# Editing an antibody against a bacterial ATPase

The target is an ATPase with chaperone activity from Betaproteobacteria, or possibly one domain of it.

Target sequence: MSESQSMPVPGSFLALYEHARHGPRVPMREIIERHEFCEDLAGMMREPARALLHEMGITESDVLERCHRGLLDPGSGLSRAEADWVVRRLAELLA

Starting antibody Fv, numbered sequentially along each chain: VH: QVKLVQSGAEVKKPGASVKVSCKASGYSFTNYAIAWVRQAPGQGLEWIGEIIPFNGKTNYAQKFQGRATMTADTSTSTVYMELSSLRSEDTAVYYCARYWIFILAFDVWGQGTTVTVSS VL: DIQMTQSPSSLSASVGDRVTITCQASQDIDGYLNWYQQKPGKAPKLLIYYAKRLESGVPSRFSGSGSGTDYTFTISSLQPEDIATYYCQQGYTTVKTFGGGTKVEIK

Computed backbone of the complex, before any changes:
């Protein structure tokens, strides 16, 4: 079975596109593709983030801050809204 | 724009030490680690160790434990690797490479530093 | 340490051919597997990370797949500029390890 099929886009991710006041309407196919990319990225970061939590002086908020800073680096391929979403999603996965 | 620039080639005699520098620019130095990887002539890539700048922790491959020492100077965004008790088998190109602490892949590499150990 | 067994050690193919390189880890590495290209006299270049994610600026003819212990790197249509040695590398454990490399040549 392919995991790329049938993944529903959560309301939190759809909310990133609700207004469309700053550009052309985004097709649902693109929203699905962006969500799959962001969800997979959050999942990929989970085990490295857990390893950091086991080190002295590293809190969950510090881990998430470092994650967020890196996601905003040039060349990440993410908008600020997507980076914010990925950090929130990573926090959920760590809980 | 993101760059790792290494110090120049070295020629050493057996038993000496060598210290190679790696100066980073164009990124948030403490959010990335630096690893050192070497390549002997005609051979593959061999990981030596790493330094993690935000807490200063170092990790070394067992083969280099006790001979390799890595340090970082955050004020100059520079990492150093010192290898002691050199032997002819240490003749190699030495690379520094950075990785983002969340992805664990070496996305930027220095140009390499040739170290030749000969009698 | 995790042993990375990469095969073949060398191959020769024609322009336009599909090229496949495999990498086997001595234990489950949970997808933390990267692929690098190294041209003669140059530093390695990251192509693929986390088994299947293409690094920015890397041509789409390069792809990766696999999970657990078994990983595959594919060049869908070999180009003359793809002459290089390719390395896999696991990032799962503290001590990182590389495969032995695959030298790719054009017939």
């Amino acid at each position: 079975m392919s995991e790329s099929q049938s993944m529903p886009v959560p309301g939190s991710f759809l909310a990133l596109y609700e207004h469309a006041r700053h550009g052309p309407r985004v097709p649902m196919r693109e929203i699905i593709e962006r969500h799959e990319f962001c969800e997979d990225l959050a999942g990929m970061m989970r085990e490295p983030a857990r390893a950091l939590l086991h080190e002295m002086g590293i809190t969950e908020s510090d881990v998430l801050e470092r994650c967020h800073r890196g996601l905003l680096d040039p060349g990440s391929g993410l908008s600020r809204a997507e980076a914010d979403w990925v950090v929130r999603r990573l926090a959920e996965l760590l809980a | 724009q993101v760059k790792l620039v290494q110090s120049g080639a070295e020629v050493k005699k057996p038993g000496a030490s060598v210290k190679v520098s790696c100066k980073a620019s164009g990124y948030s130095f403490t959010n990335y680690a630096i690893a050192w990887v070497r390549q002997a002539p005609g051979q593959g890539l061999e990981w030596i160790g790493e330094i993690i700048p935000f807490n200063g922790k170092t990790n070394y491959a067992q083969k280099f434990q006790g001979r390799a020492t890595m340090t970082a100077d955050t004020s100059t965004s520079t990492v150093y690797m010192e290898l002691s008790s050199l032997r002819s088998e240490d003749t190699a190109v030495y690379y520094c490479a950075r990785y983002w602490i969340f992805i664990l892949a070496f996305d930027v590499w220095g140009q390499g530093t040739t170290v030749t150990v000969s009698s | 340490d995790i042993q990375m067994t990469q095969s073949p050690s060398s191959l020769s193919a024609s322009v336009g051919d599909r090229v496949t390189i495999t990498c086997q880890a001595s234990q489950d590495i949970d997808g933390y597997l990267n692929w690098y290209q190294q041209k003669p006299g140059k530093a390695p270049k990251l192509l693929i990370y986390y088994a299947k994610r293409l690094e920015s600026g890397v041509p789409s003819r390069f792809s990766g797949s696999g999970s657990g212990t078994d990983y595959t790197f594919t060049i869908s249509s070999l180009q003359p500029e793809d002459i290089a040695t390719y390395y896999c590398q696991q990032g799962y454990t503290t001590v990182k390890t590389f495969g032995g490399g695959t030298k790719v040549e054009i017939k």

Nothing here has been measured in an experiment; every structure and outcome is a model's prediction.

## Step 1: VL Tyr49Arg + Arg53Gly

What happens to binding with VL Tyr49Arg + Arg53Gly?

Prediction: It likely goes down.

In the starting design, our baseline, VL Tyr49 in the framework rests against the target's Met44. VL Arg53 in CDR-L2 lies against the target's Phe37 and forms a salt bridge with its Asp40. (Residues without VH or VL belong to the target.) The variant cannot be placed reliably, but removing that bridge and putting a charge beside methionine could both hurt.

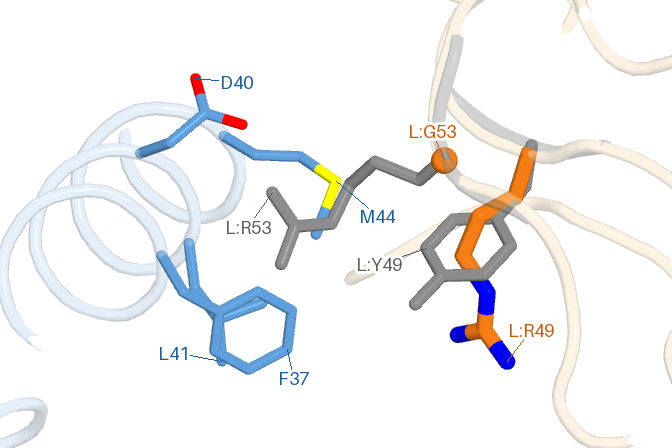
VL Tyr49Arg + Arg53Gly overlaid on the baseline pose near Phe37, Asp40 and Met44, with old side chains gray, new ones orange and target residues blue. In every panel, a dashed line is a polar contact in that particular model; the description keeps to bonds found in a majority of the models.

## Step 2: VH Phe54Asp + VL Tyr32Phe

Can VH Phe54Asp + VL Tyr32Phe out-bind the baseline?

Prediction: No, it falls short.

VH Phe54 in CDR-H2 packs against Leu52, Ile58 and Arg66, a largely greasy patch that probably suits aspartate poorly. VL Tyr32 in CDR-L1 hydrogen-bonds to the Met44 backbone, which a phenylalanine side chain cannot do. With no dependable pose, either edit could be responsible.

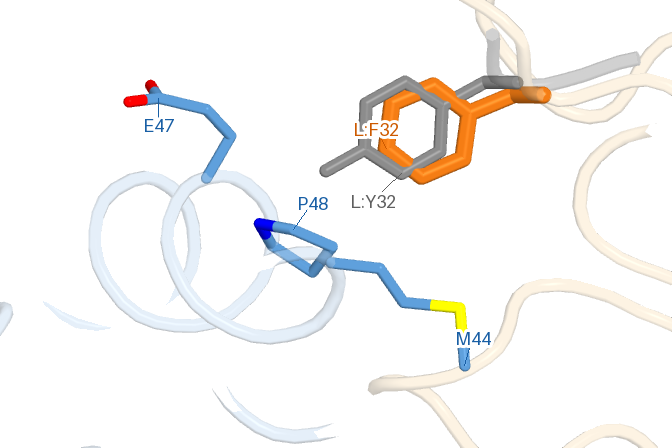
VL Tyr32Phe beside Met44, Glu47 and Pro48.

## Step 3: VH Asn31Trp

How does VH Asn31Trp stack up against the baseline on binding?

Prediction: Behind it.

VH Asn31 in CDR-H1 hydrogen-bonds to the backbone of Arg66. The variant's placement is uncertain, but tryptophan may be too bulky for a spot held by a small polar group.

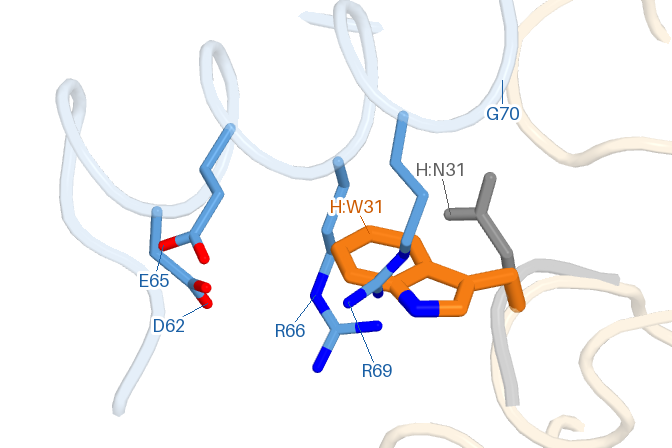
VH Asn31Trp overlaid on the baseline pose near Arg66, Arg69 and Gly70.

## Step 4: VH Tyr32Ile + Phe54Pro

Is binding enhanced by VH Tyr32Ile + Phe54Pro?

Prediction: No, diminished.

Isoleucine cannot reproduce the hydrogen bond from VH Tyr32, in CDR-H1, to Asp73. Proline takes away the VH Phe54 ring that covers Leu52 and Ile58, and may reshape the loop. Both explanations are inferences, since no clear pose emerges.

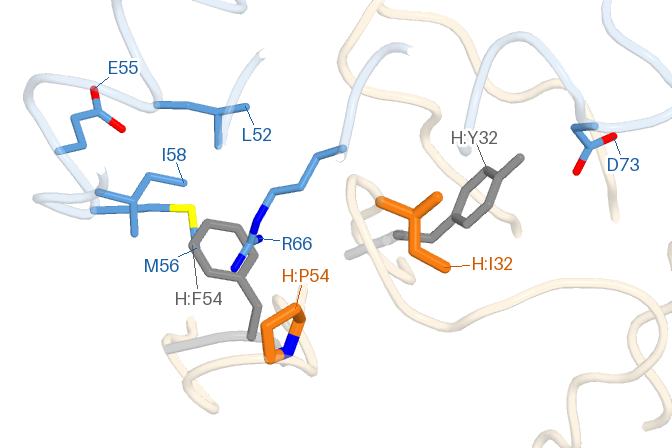
VH Tyr32Ile + Phe54Pro with Leu52, Ile58, Arg66 and Asp73.

## Step 5: VL Gly31Lys + Tyr49Ile

What does VL Gly31Lys + Tyr49Ile do to binding?

Prediction: It likely goes up.

VL position 31, in CDR-L1, makes no lasting target contact before or after. VL Ile49 meets Met44 just as tyrosine did, while VH Asn31 loses its bond to Arg66. A compact hydrophobic side chain may suit methionine, but the contacts do not explain the gain. Both edits enter the baseline.

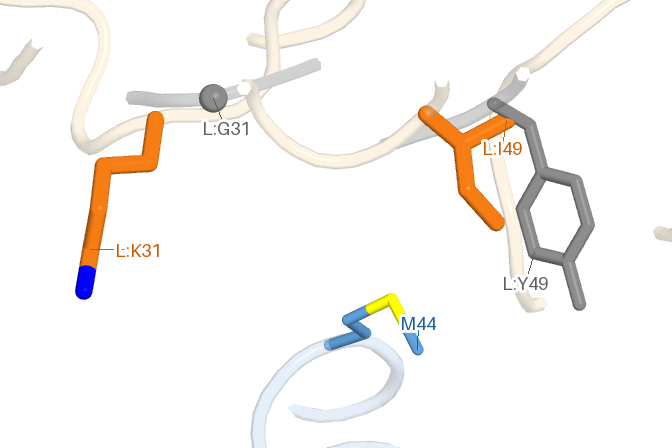
VL Gly31Lys + Tyr49Ile with Met44.

## Step 6: VH Ser28Leu + Phe102Ile

Can VH Ser28Leu + Phe102Ile out-bind this new baseline?

Prediction: No, it falls far short.

VH Ser28 in CDR-H1 only grazes Arg69. VH Phe102 in CDR-H3, however, nestles among Met45, Ala49, Leu52, Val63, Arg66 and Cys67, a mostly hydrophobic pocket between helices. The variant has no trustworthy pose; branched isoleucine may fail to fill the space of a flat ring.

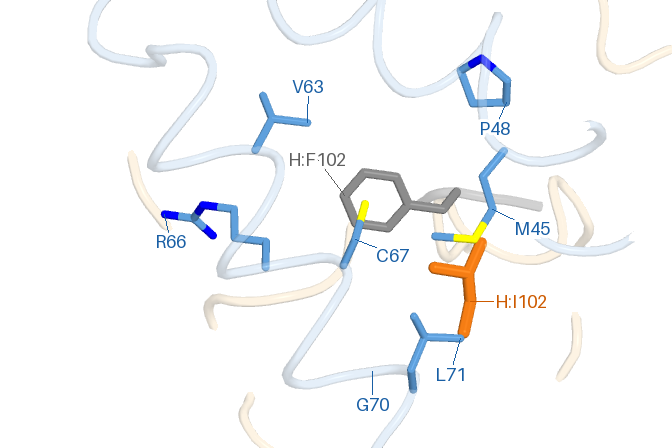
VH Phe102Ile near Met45, Val63, Arg66 and Cys67.

## Step 7: VH Ser28Tyr + Trp100Thr

How does VH Ser28Tyr + Trp100Thr compare with the baseline on binding?

Prediction: Far behind it.

VH Trp100 in CDR-H3 covers Met45, Cys67, Gly70 and Leu71. Small, polar threonine would probably leave much of that surface bare, though the added bulk at VH position 28 may also matter. The model cannot settle on a pose.

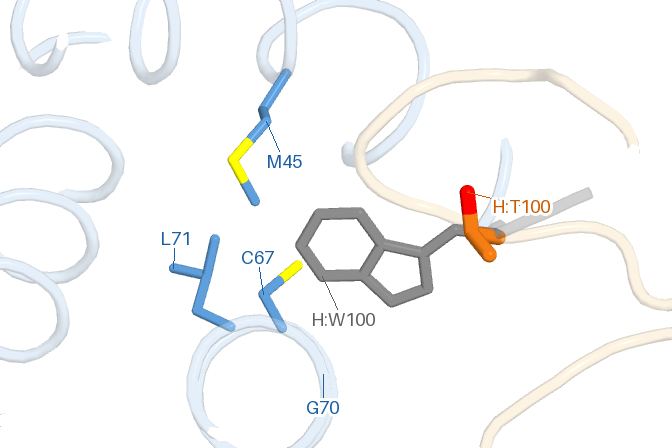
VH Trp100Thr with Met45, Cys67, Gly70 and Leu71.

## Step 8: VH Phe102Glu + Leu104Pro

Does VH Phe102Glu + Leu104Pro enhance binding?

Prediction: No, it diminishes it.

VH Glu102 still touches Met45 and Cys67 and gains a salt bridge to Arg66, but gives up Ala49, Leu52 and Val63. VH Pro104, also in CDR-H3, keeps leucine's contact with Pro48. The charge pair may partly offset the lost packing, which could explain why this drop is smaller than in step 6.

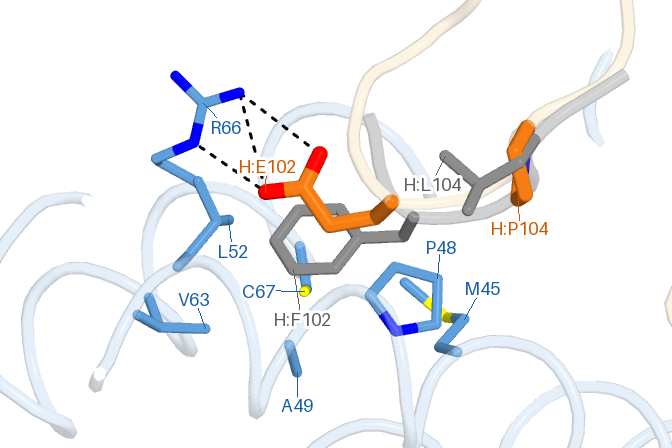
VH Phe102Glu + Leu104Pro with Met45, Pro48, Leu52, Arg66 and Cys67.

## Step 9: VL Tyr32Phe + Ile49Trp

What happens to binding with VL Tyr32Phe + Ile49Trp?

Prediction: It likely drops sharply.

In this baseline, VL Tyr32 hydrogen-bonds to the backbones of Met44 and Glu47 and leans on Pro48. Phenylalanine lacks its hydroxyl, and tryptophan may crowd Met44 where VL Ile49 fits. No reliable pose is available to check either idea.

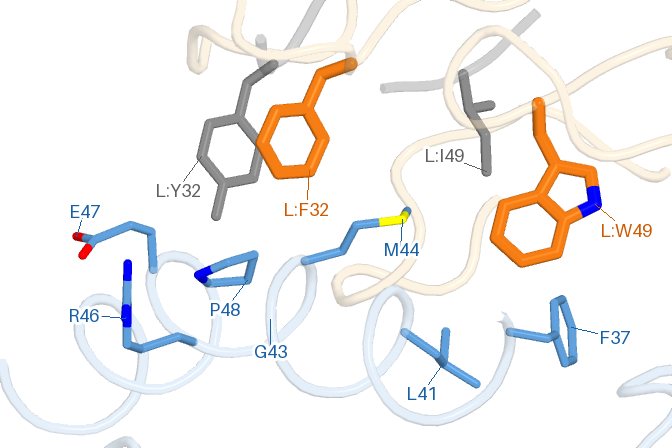
VL Tyr32Phe + Ile49Trp near Met44, Glu47 and Pro48.

## Step 10: VH Asn31Tyr + Phe102Met

Can VH Asn31Tyr + Phe102Met out-bind the baseline?

Prediction: No, it falls well short.

VH Asn31 now just brushes Arg66, Arg69 and Gly70, and a large ring has already fared poorly there. Methionine keeps VH position 102 hydrophobic but lacks phenylalanine's rigid shape. The pose is unresolved, and both edits may contribute.

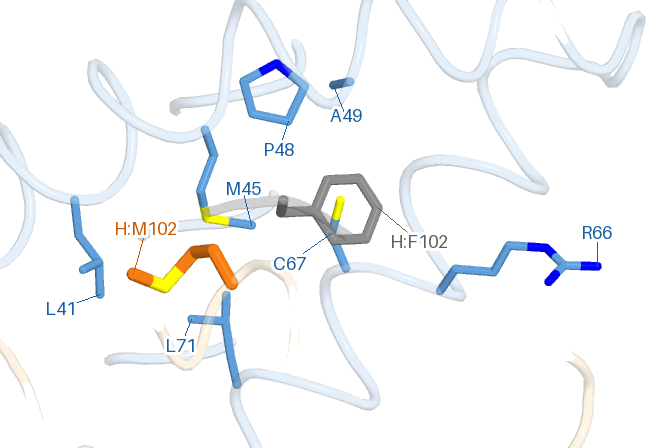
VH Phe102Met near Met45, Ala49, Arg66 and Cys67.

## Step 11: VH Thr30Val + Phe102Leu

Where does VH Thr30Val + Phe102Leu stand against the baseline on binding?

Prediction: A long way behind.

VH Thr30 in CDR-H1 makes only glancing contact with Arg66, so suspicion falls on the pocket residue, although the variant cannot be placed with confidence. Taken with isoleucine and methionine, leucine suggests that hydrophobicity alone is not enough at VH position 102.

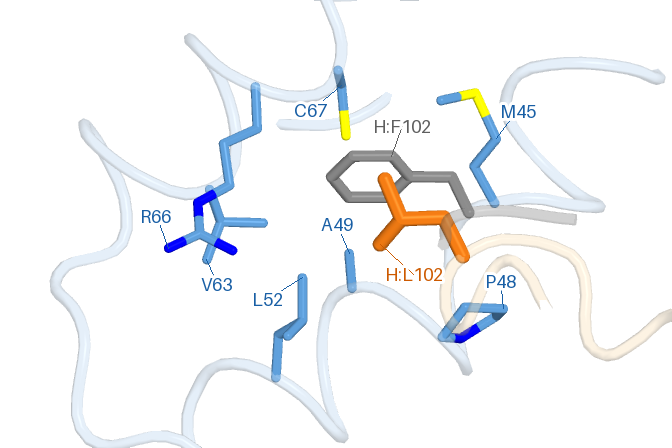
VH Phe102Leu among Met45, Ala49, Leu52, Val63 and Cys67.

## Step 12: VH Phe102Tyr + VL Tyr32Asp

Is binding enhanced by VH Phe102Tyr + VL Tyr32Asp?

Prediction: No, greatly diminished.

VH Tyr102 keeps the ring but brings a hydroxyl into a greasy pocket. VL Asp32 discards the ring lying on Met44 and Pro48 and puts a negative charge near Glu47. Either could account for the loss, and no firm pose separates them.

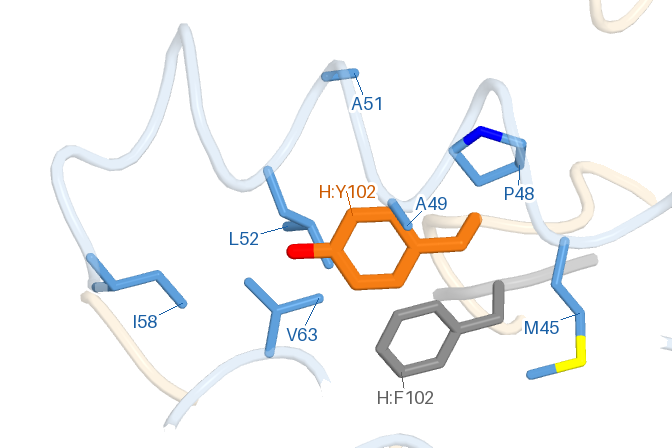
VH Phe102Tyr overlaid on the baseline pose near Met45, Ala49, Leu52 and Val63.

## Step 13: VH Trp100Phe

What does VH Trp100Phe do to binding?

Prediction: It likely goes up.

The smaller ring keeps Cys67 and Gly70 but releases Met45 and Leu71. Nearby, VH Ile103 picks up Leu41, while VH Tyr32 loses its bond to Asp73. Phenylalanine may let CDR-H3 settle more comfortably while retaining the aromatic face that threonine lacks. This edit joins the baseline.

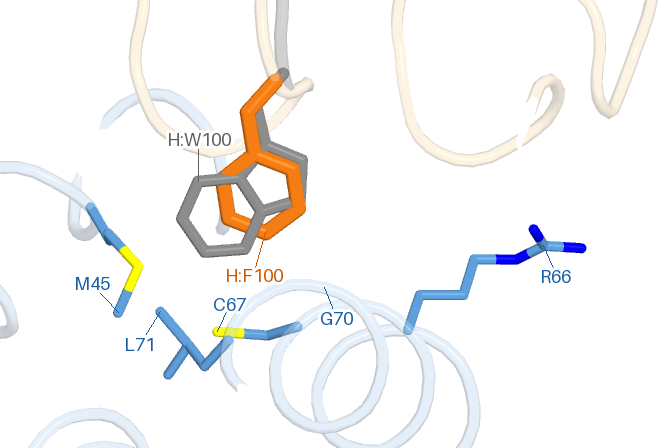
VH Trp100Phe with Met45, Cys67, Gly70 and Leu71.

## Step 14: VH Lys57Asn + VL Tyr50Arg

Can VH Lys57Asn + VL Tyr50Arg out-bind the updated baseline?

Prediction: No, it falls far short.

VH Lys57 in CDR-H2 sits at the fringe of Glu55, while VL Tyr50 in CDR-L2 presses on Met44. The variant's position is uncertain. Arginine may be a poor cover for methionine, and losing the lysine may weaken attraction to Glu55.

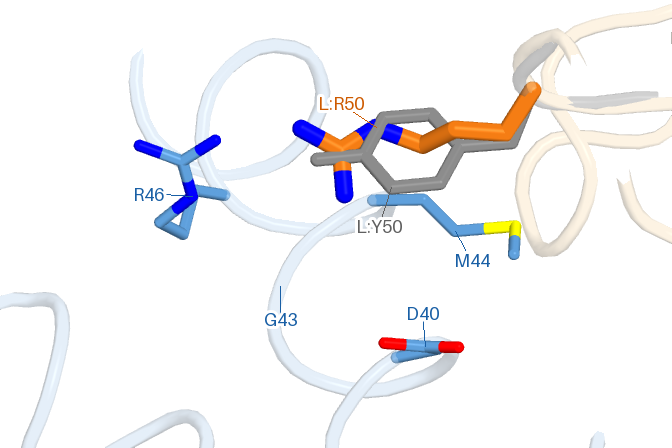
VL Tyr50Arg overlaid on the baseline pose near Asp40, Met44 and Arg46.

## Step 15: VH Ala105Lys + VL Arg53Tyr

How does VH Ala105Lys + VL Arg53Tyr stack up against the baseline on binding?

Prediction: Far ahead of it.

VL Tyr53 still lies against Phe37 and Asp40, trading arginine's salt bridge for a hydrogen bond to Asp40. A ring with a polar tip plausibly suits this aromatic and acidic pair. VH position 105, in CDR-H3, has no stable target contact either way, but could influence the loop, so neither edit gets sole credit.

Elsewhere, VH Tyr32 regains Asp73, VH Asn55 bonds to Glu55 and VH Phe100 reaches Met45. VH Ile101 lets go of Leu52, and VH Ile103 of Leu41 and Met44. Both edits carry forward.

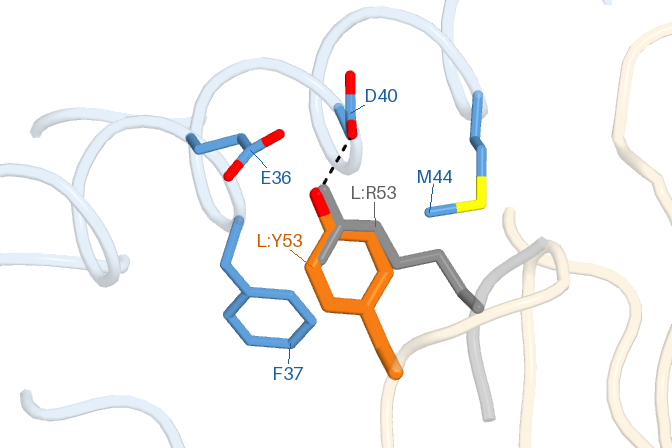
VL Arg53Tyr with Glu36, Phe37, Asp40 and Met44.

## Step 16: VH Tyr32Leu + VL Ser56Tyr

Does VH Tyr32Leu + VL Ser56Tyr enhance binding?

Prediction: No, it diminishes it greatly.

VH Leu32 loses tyrosine's hydrogen bond to Asp73 and only skims that residue and Gly70. VL Tyr56, in CDR-L2, loses serine's faint contact with Gly75. VH Arg98 now pairs with Asp73, but VH Phe100 slips off Met45 and Cys67, and VH Asn31 loses its restored bond to Arg66. Since step 13 gains without the Asp73 hydrogen bond, this wider loosening may be what matters.

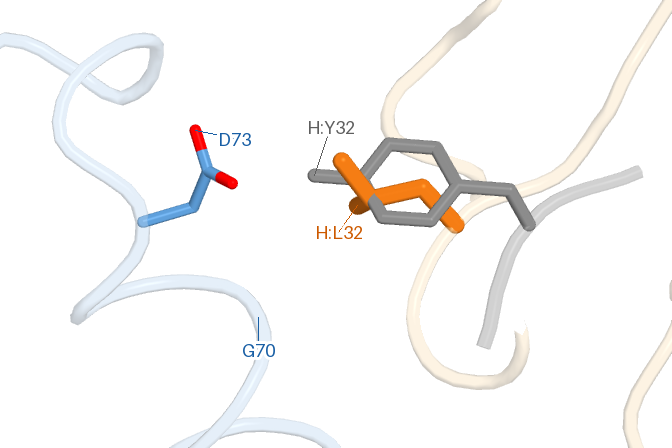
VH Tyr32Leu beside Gly70 and Asp73.

## Step 17: VH Asn31Asp

What happens to binding with VH Asn31Asp?

Prediction: It likely stays put.

VH Asp31 exchanges the hydrogen bond to the Arg66 backbone for salt bridges with Arg66 and Arg69. VH Arg98 also pairs with Asp73, and VH Phe100 touches Arg66. The new charge pairs may only repay the lost bond and the cost of shedding water. The baseline keeps asparagine.

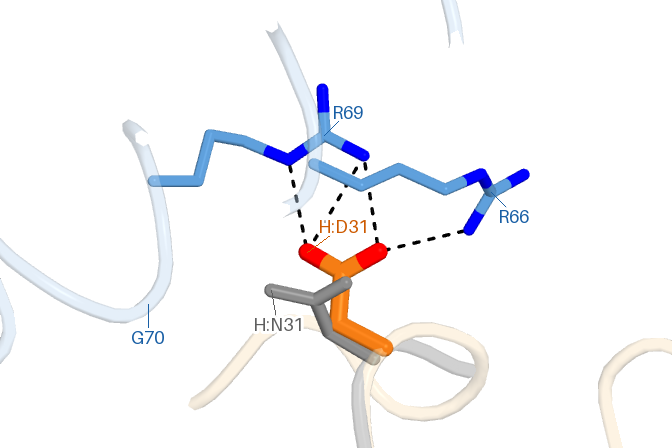
VH Asn31Asp with Arg66, Arg69 and Gly70.

## What this target wants from a binder

The best design comes from step 15 and carries VH Trp100Phe + Ala105Lys and VL Gly31Lys + Tyr49Ile + Arg53Tyr. It is predicted to bind far better than the start, with a confidently modelled interface.

Final sequences: VH: QVKLVQSGAEVKKPGASVKVSCKASGYSFTNYAIAWVRQAPGQGLEWIGEIIPFNGKTNYAQKFQGRATMTADTSTSTVYMELSSLRSEDTAVYYCARYFIFILKFDVWGQGTTVTVSS VL: DIQMTQSPSSLSASVGDRVTITCQASQDIDKYLNWYQQKPGKAPKLLIIYAKYLESGVPSRFSGSGSGTDYTFTISSLQPEDIATYYCQQGYTTVKTFGGGTKVEIK

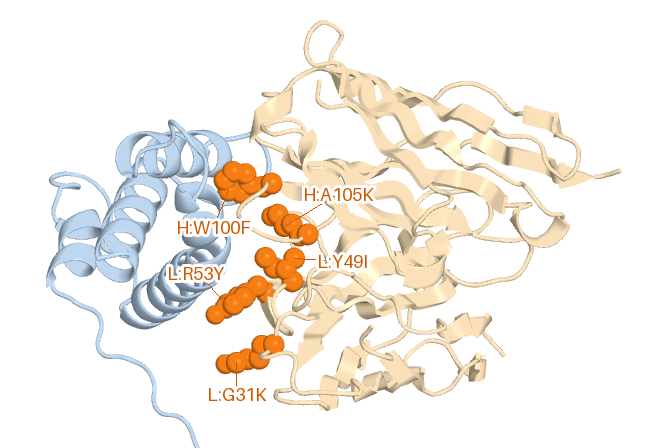
The whole final complex, with the target pale blue, the binder pale orange and side chains that differ from the start as orange spheres.

The predictions favor aromatic rings on the target's hydrophobic helix surfaces. VH Phe102 fills the central pocket, and every variant replacing it does worse, though each carries another edit. Beside it, VH position 100 prefers phenylalanine to tryptophan over Cys67 and Gly70, and VH Phe54 covers Leu52 and Ile58.

On the light chain, the favored arrangement has VL Tyr32 and VL Tyr50 against Met44, a compact VL Ile49, and VL Tyr53 against Phe37 and Asp40, with VL Lys52 pairing with Glu36. At the polar rim, the models favor VH Tyr32 facing Asp73 and a small asparagine or aspartate at VH position 31.

They argue against bulky rings at VH position 31 and, less directly, against tryptophan at VL position 49, charges beside Met44 and stripping rings from the hydrophobic patches. An added salt bridge is no guarantee of stronger predicted binding.